# Aromatic, charged and loop contacts on an OmpA-like domain

A binder at this site had to cover exposed aromatic and aliphatic side chains while satisfying the charges and backbone groups scattered among them, many on loops. The target was an OmpA-like domain-containing protein from Alphaproteobacteria, possibly represented by a single domain, and the binder was a 71-residue miniprotein.

Target sequence: MGRHAWPIIIAMCVALAACLDNQQALQSSDPIYTMVFFATDSVTLNKRAQDQLTNTVKEPTPPIRAALQPNSKAKICVTGHTDKVGPETINKEVAQRRADAVAKYLVGLGVPEQRIVTASLGSSKPLVVTGPGVPEISNRRVEVVFGC

Starting binder: MKLKLRHVVKVKEKDGYPNYIFFFSPEDDPDDPDKYAPPIILHVKNMEEALEKVKKKRPDVTYEMIKKHLQ

The two are predicted to dock like this:
């Protein structure tokens, strides 16, 4: 009796271990956000930004796919940023318009508008630290977080 | 046109694992968003894992390059 059960138990354990390892690897390496970039003072989504947003929504990573499920309560946070060029009042306005442009594009891809939250941080949260008045494309961005 | 590593940024997340964000841009026109590559964003335990994964997409990246460009 025990000899006949041994091969079946070993095969089940191997299959379960392979399945768990696969899921852990996917979770640990998949980001939940993306970002797109802008020229100075621009709020226009260029072709590269549009393609990047489209690919993110249409070919999502597992955590982004989970956030986009119709029955998910996850919010999608769209936050605008600028570099430190120009007055902060203008940077706040530009950053909001950048966020709004991205939000509008995501709605056009089928993301429900009620799940999208826009915000503007102007130049207050740079990704790359610079001095005042320094142009930096890495800071002229919109961050999109799927499940904030 | 050859893309060069411009910045590496480490961002904390709620789960305690950082995101490492790799920015690549052309040397001769680094401020043009039409030429600014999409960043490589890696959610990993540490810099050693970040290097291992980024090298799969950019084999030219080294540990010293990451240290040099880390914010």
């Amino acid at each position: 009796m025990g000899r006949h059960a041994w091969p079946i138990i070993i095969a089940m354990c191997v299959a379960l271990a392979a399945c768990l390892d696969n899921q852990q690897a996917l979770q640990s390496s998949d980001p939940i956000y993306t970002m797109v970039f802008f020229a100075t003072d621009s709020v226009t989504l260029n072709k590269r930004a549009q393609d990047q947003l489209t690919n993110t929504v249409k070919e999502p990573t597992p955590p982004i796919r989970a956030a986009l499920q119709p029955n998910s309560k996850a919010k999608i946070c769209v936050t605008g940023h600028t570099d430190k060029v120009g007055p902060e009042t203008i940077n706040k306005e530009v950053a909001q318009r950048r966020a709004d442009a991205v939000a509008k594009y995501l709605v056009g891809l089928g993301v429900p508008e009620q799940r999208i939250v826009t915000a503007s941080l102007g130049s207050s949260k740079p990704l790359v630290v610079t001095g005042p008045g320094v142009p930096e494309i890495s800071n002229r961005r919109v961050e999109v977080v799927f499940g904030c | 046109m050859k893309l060069k590593l411009r910045h590496v940024v480490k961002v904390k997340e709620k789960d305690g694992y950082p995101n490492y964000i790799f920015f690549f841009s052309p040397e001769d026109d680094p401020d043009d968003p039409d030429k600014y590559a999409p960043p490589i964003i890696l959610h990993v335990k540490n810099m050693e894992e970040a290097l291992e994964k980024v090298k799969k997409k950019r084999p030219d990246v080294t540990y010293e390059m990451i240290k040099k460009h880390l914010q």

All structures and changes in binding described here came from computer prediction, not laboratory measurement.

At the start, the binder's strands lay against target Tyr33, Met35, Phe37 and Leu127, while its long loop reached target Asn46, Arg48 and Arg140. Each trial made substitutions in the parent sequence, the best binder up to that point, and was compared with it.

## The third strand, helix and long loop

Trial 1, His43Lys, left predicted binding essentially unchanged. On the binder's third strand, histidine had only grazed the target loop from Ser28 to Asp30, whereas lysine rested against Ser29 and Asp30. The closer approach brought no clear benefit, and the parent sequence was kept.

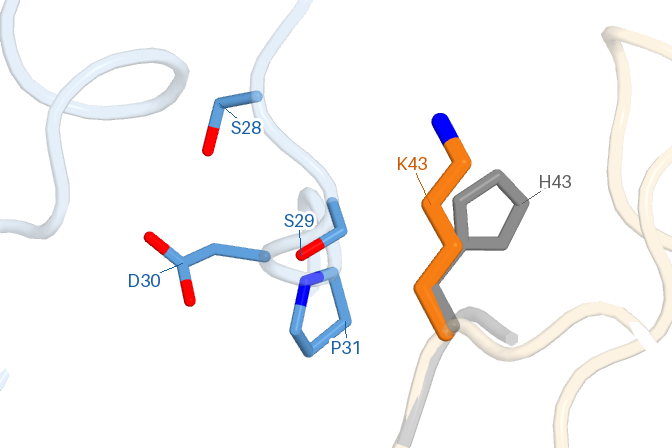
His43Lys beside target Ser28 to Pro31, with the old side chain gray, the new one orange and target residues blue. These views use one predicted model apiece and draw its polar contacts as dashes; the description keeps to bonds found in a majority of the models.

In trial 2, Arg6Lys + Glu13Met + Pro33Asp + Ile40Phe reduced predicted binding. Binder Lys6 preserved the salt bridge to target Glu136, and neither Met13 nor Phe40 found a steady partner. In the long loop, Asp33 added a hydrogen bond to target Asn46 but gave up proline's contact with Ile137. Binder Asn19 also left target Tyr33, so no single cause stood out.

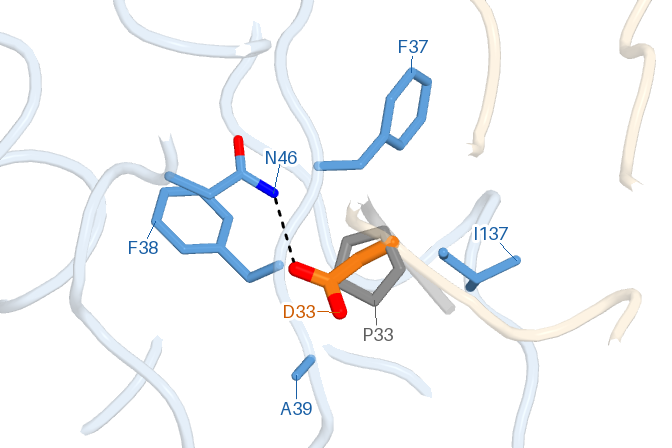
Pro33Asp near target Phe38, Ala39, Asn46 and Ile137.

Lys53Arg, in trial 3, made no appreciable difference to predicted binding and was not kept. On the binder's helix, lysine had brushed target Ser29 and arginine brushed Asp30 instead, forming no salt bridge despite the opposite charges.

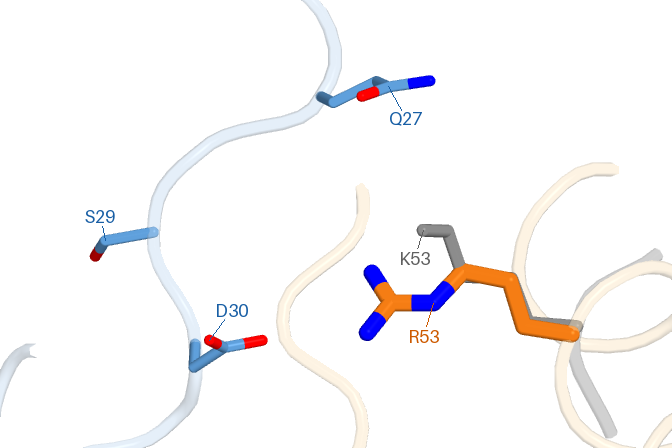
Lys53Arg near target Gln27, Ser29 and Asp30.

Trial 4 introduced Glu13Asp + Pro33Ala + Ile41Val + Lys53Leu, and predicted binding improved. Binder Leu53 settled against target Leu26, Gln27 and Ser28, plausibly because a nonpolar side chain suited the exposed leucine better than a charged one. Binder Ala33 lost target Ile137 but still met Phe38, Ala39 and the hydrogen-bonding partner Asn46. Binder Val41 retained target Tyr33 but not Pro31, and Asp13 made no lasting contact. Their separate contributions were unknown, and all four entered the parent sequence.

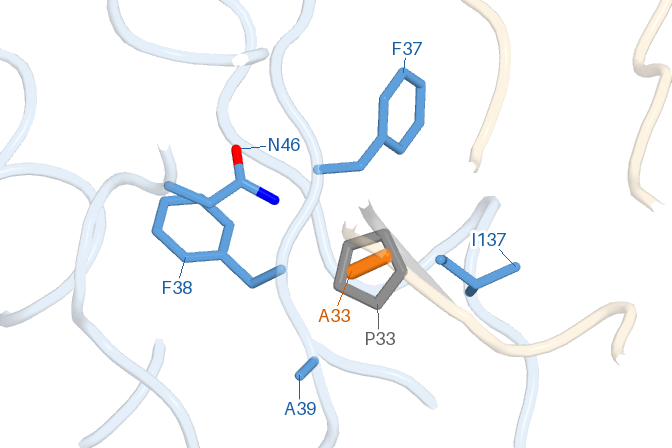
Pro33Ala near target Phe38, Ala39, Asn46 and Ile137.

With Arg6Phe + Lys14Met + Asp31Glu + Asp34Glu in trial 5, predicted binding was greatly reduced. Binder Glu31 maintained the salt bridge to target Arg140, but Glu34 merely lay against Asn46, losing aspartate's hydrogen bonds to Asn46 and Arg48. The extra methylene may have spoiled that geometry. Binder Phe6 and Met14 made little or no contact with the target.

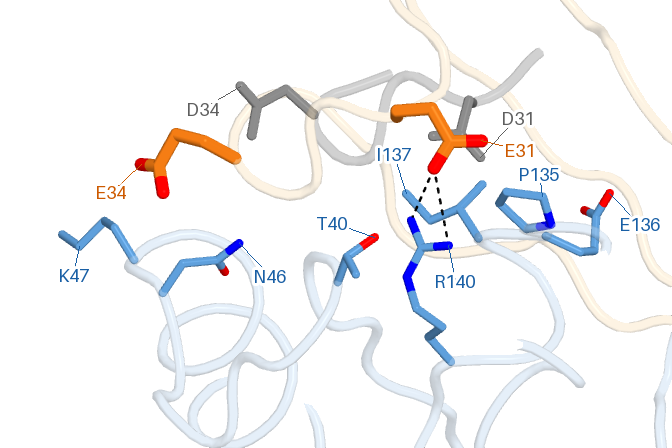
Asp31Glu + Asp34Glu near target Asn46, Ile137 and Arg140.

Trial 6 applied His43Lys to the current parent sequence and improved predicted binding. Here histidine already hydrogen-bonded to target Ser28 and Ser29. Lysine kept the Ser28 bond, paired backbone to backbone with Ser29 and reached Pro31, suggesting a better fit between strand and loop. Since the same substitution had been neutral in trial 1, its value apparently depended on the intervening changes. It was carried forward.

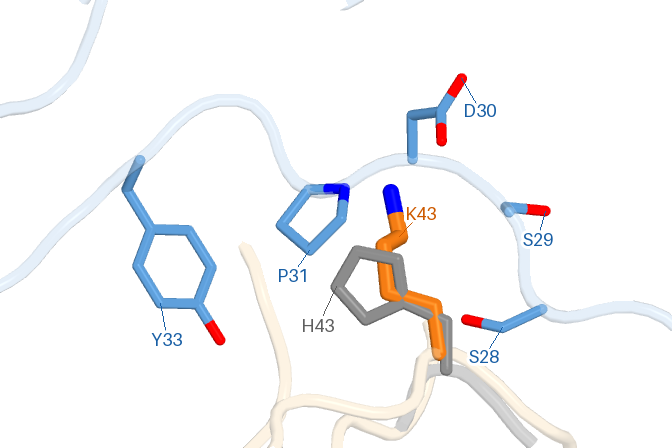
His43Lys beside target Ser28, Ser29, Asp30 and Pro31.

## The aromatic patch and its polar rim

Asn19Leu + Tyr36Ile + Pro39Leu + Lys43Thr sharply reduced predicted binding in trial 7, and the binder sat differently on the target. Binder Leu19 could not reproduce asparagine's hydrogen bond to target Tyr33. Binder Ile36 stayed against target Phe37 and Ile137 and gained backbone hydrogen bonds, but lacked tyrosine's bond to Ser138. Binder Leu39 moved from target Phe37 to Leu26, while Thr43 lost the backbone pairing with Ser29. Added nonpolar surface did not appear to compensate.

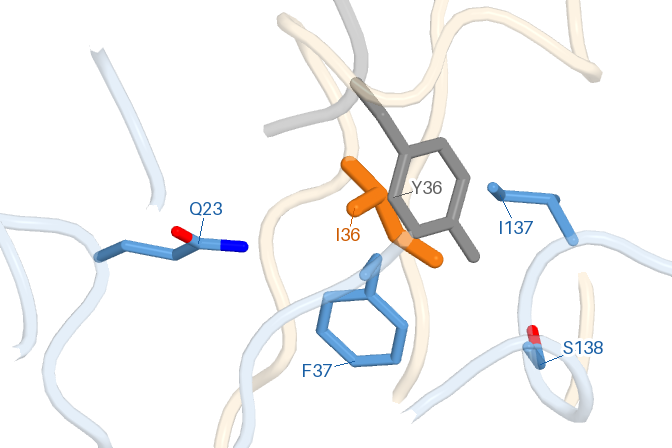
Tyr36Ile near target Gln23, Phe37, Ile137 and Ser138.

Trial 8 combined Lys14Ser + Phe23Leu + Asp31His + Gln71His, which reduced predicted binding. Binder His31 lost the salt bridge to target Arg140, while Ser14 and His71 lost hydrogen bonds to the backbone of target Gly147 and Val129, respectively. On the second strand, Leu23 still touched target Phe37 but no longer Ser138. Binder His7 also let go of target Glu136, so the cost may have been spread over several polar interactions.

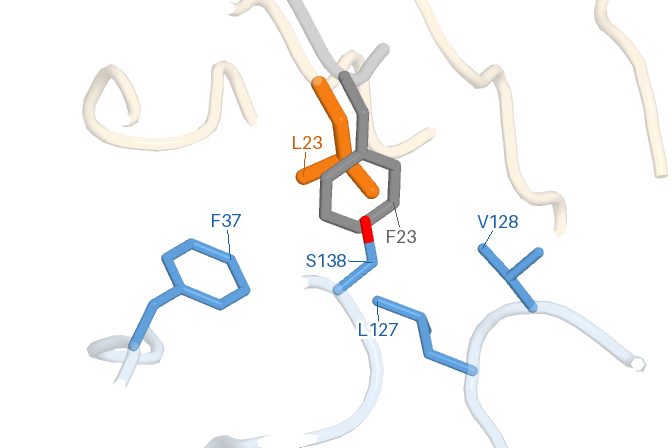
Phe23Leu near target Phe37, Leu127, Val128 and Ser138.

After Asp31Arg + Val41Lys + Lys43Gln + Gln71Leu in trial 9, predicted binding was drastically reduced. No reliable bound arrangement emerged, so new contacts could not be read. Binder Arg31 put a positive charge where aspartate had paired with target Arg140, and Lys41 put another where valine had covered target Pro31 and Tyr33. Either could have been unfavorable, as could disturbing the contacts of binder Lys43 and Gln71.

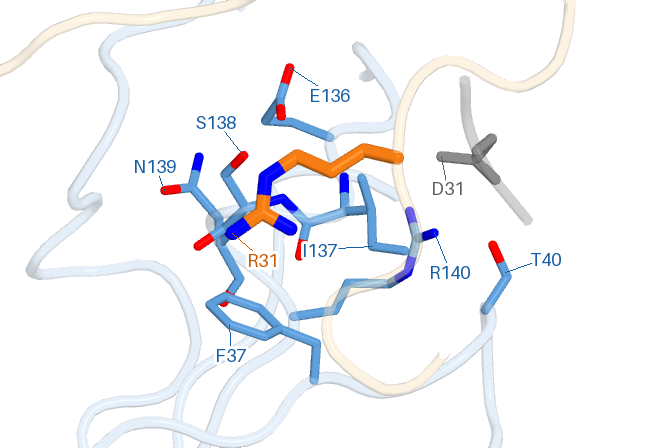
Asp31Arg near target Ile137, Ser138 and Arg140, with the variant superimposed on the parent's bound position.

Trial 10, Ala33Pro + Lys35Asn + Lys43Tyr + Leu53Lys, greatly reduced predicted binding. Binder Pro33 regained target Ile137, and position 35 remained at the fringe of target Arg48. However, binder Tyr43 touched only target Pro31, with no bonds to Ser28 or Ser29, and Lys53 had no stable partner. Binder Glu49 and Glu52 also left target Leu26, suggesting a loosened hold on that loop.

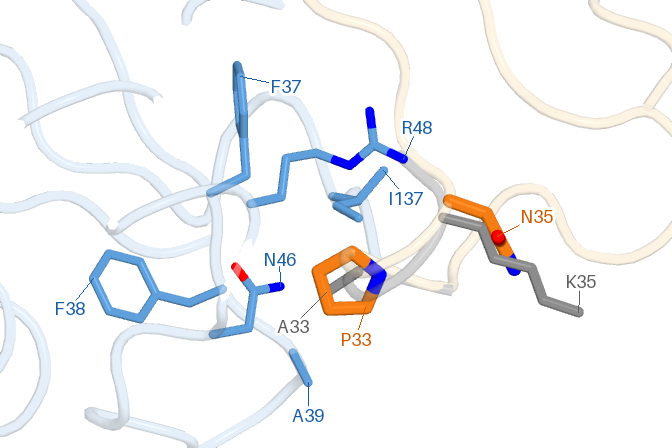
Ala33Pro + Lys35Asn near target Phe38, Asn46, Arg48 and Ile137.

In trial 11, Phe23Trp + Tyr36Phe + Val41Thr + Leu53Arg also left predicted binding much reduced. Binder Trp23 traded target Phe37 for Leu127 and Val128 and hydrogen-bonded to Ser138, a bond that binder Phe36, lacking a hydroxyl, no longer made. Binder Thr41 kept valine's neighbors. Binder Arg53 bonded to target Ser29 but abandoned Leu26 to Ser28. The new hydrogen bonds apparently did not make up for the losses.

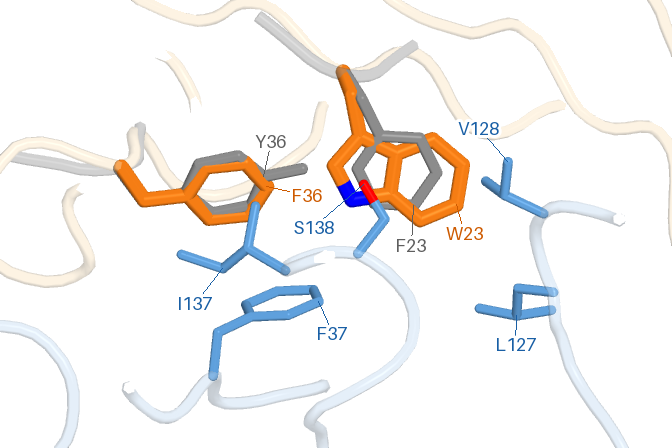
Phe23Trp + Tyr36Phe near target Phe37, Leu127, Ile137 and Ser138.

## The Arg48 helix and the serine loop

Pro38Asp alone, in trial 12, left predicted binding about the same and was not adopted. Proline in the binder's long loop had rested on target Gln52. Aspartate only skimmed Gln52 and Arg48, forming no salt bridge, while a backbone hydrogen bond to target Arg48 passed from binder Asp34 to Tyr36.

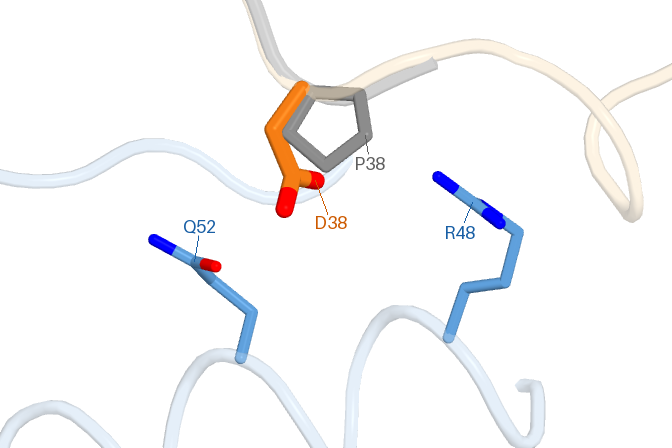
Pro38Asp beside target Arg48 and Gln52.

Trial 13 made Lys14His + Asp34Leu + Lys35Arg + Leu53Asn, and predicted binding was strongly reduced. Binder Leu34 kept its backbone bond to target Arg48, but its nonpolar side chain could not hydrogen-bond to Asn46. Binder His14 exchanged the bond to target Gly147 for contact with Ile32, and Arg35 stayed peripheral. Binder Asn53 lost touch with the target, and Lys43 lost its backbone pairing with target Ser29, again hinting that helix and strand held this loop together.

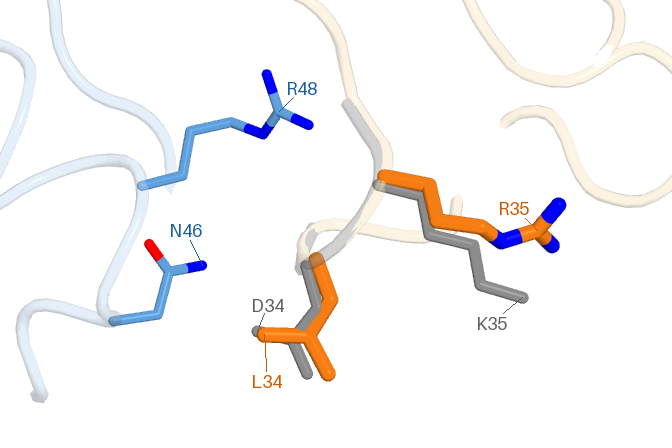
Asp34Leu + Lys35Arg beside target Asn46 and Arg48.

Lys14Arg + Lys35Tyr + Leu42Lys + Lys43Arg reduced predicted binding in trial 14. Binder Arg14 preserved the bond to target Gly147, while Tyr35 and Lys42 made only glancing contacts. Binder Arg43 remained paired with target Ser29 but lost Ser28 and Pro31, lying against Asp30 instead. The binder's helix also came away from target Leu26. Keeping the positive charge at position 43 had not kept the same fit.

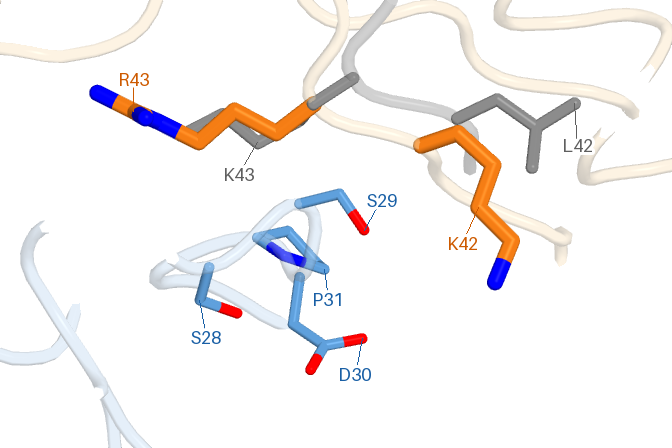
Lys43Arg + Leu42Lys beside target Ser28, Ser29, Asp30 and Pro31.

## Around target Phe37 and Tyr33

Trial 15, Pro39Phe + Val44Leu + Glu52Met + Gln71Phe, greatly reduced predicted binding and repositioned the binder. Binder Phe39 met target Phe37, as proline had, but Leu44 and Met52 lost target Ser28 and Leu26, respectively. Binder Phe71 stayed on target Val128 without glutamine's bond to Val129, and Lys43 lost its bonds to the target's serines. The bulkier nonpolar side chains may have disturbed the seating.

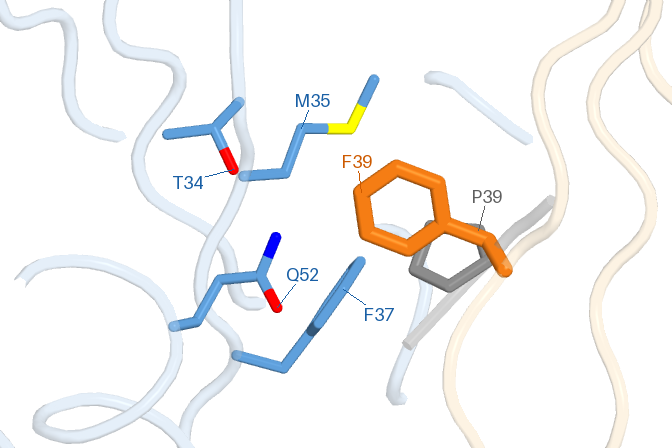
Pro39Phe near target Met35, Phe37 and Gln52.

Trial 16 isolated Phe23Trp, which severely reduced predicted binding. Phenylalanine had fitted against target Phe37 and Ser138, whereas with tryptophan the complex could not be modelled with any certainty. Together with trial 11, this suggested that the larger ring could not take phenylalanine's place without disrupting the interface.

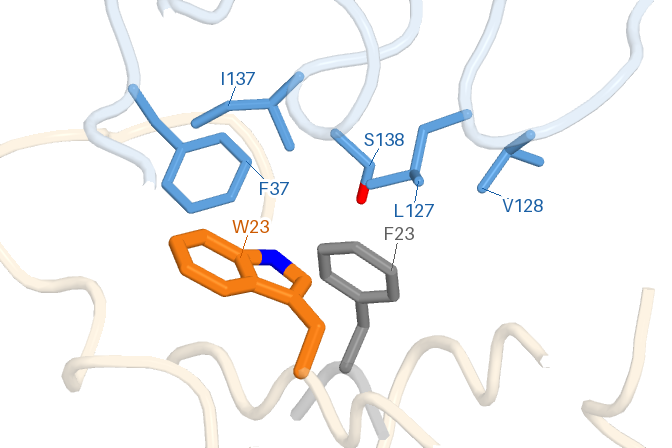
Phe23Trp near target Phe37, Leu127, Val128 and Ser138.

In trial 17, Phe23Leu + Asp32Asn + Pro38Asp + Val41Ile improved predicted binding. Binder Asp38 now formed a salt bridge with target Arg48 and lay against Gln52, while Ile41 covered target Pro31 and Tyr33 as valine had. Binder Leu23 made only light contacts around target Phe37, Asn32 stayed marginal, and Gln71 left the interface. The salt bridge was a plausible contributor, but Pro38Asp alone had been neutral and Phe23Leu had appeared in an unfavorable set, so the gain could be assigned only to the combination. All four were kept.

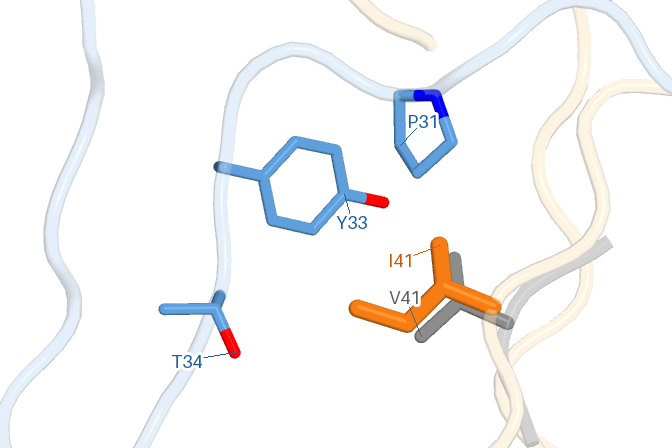
Val41Ile beside target Pro31, Tyr33 and Thr34.

## The interface as a whole

Trial 17 gave the best design overall, with a confidently modelled interface and predicted binding greatly improved over the start. Position 41 had returned to isoleucine, leaving the net change Glu13Asp + Phe23Leu + Asp32Asn + Pro33Ala + Pro38Asp + His43Lys + Lys53Leu.

Final binder: MKLKLRHVVKVKDKDGYPNYIFLFSPEDDPDNADKYADPIILKVKNMEEALELVKKKRPDVTYEMIKKHLQ

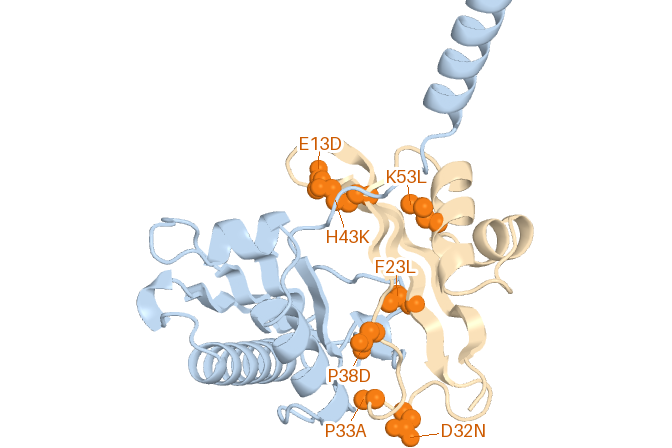
The final complex, with the target pale blue, the binder pale orange and side chains that differ from the start as orange spheres.

The predictions favored a hold on the target loop from Leu26 to Pro31, using nonpolar leucine at binder position 53 and lysine at 43, with its backbone paired to target Ser29. Over the target's aromatic residues, they favored binder Tyr36 and Pro39 on Phe37, and an aliphatic residue at 41 with hydrogen-bonding Asn19 on Tyr33. Short acidic side chains suited the long loop, with binder Asp31, Asp34 and Asp38 facing target Arg140, Asn46 and Arg48, respectively. Binder Ala33 against target Phe38, His7 against Glu136 and Val9 against Leu127 completed the footprint.

The clearest thing to avoid was tryptophan at binder position 23, where phenylalanine or leucine could be accommodated. The predictions also disfavored designs that replaced Asp31 or Asp34, put a polar residue in place of Leu53, or exchanged Tyr36 or Lys43, although those substitutions were only ever tried in company with others.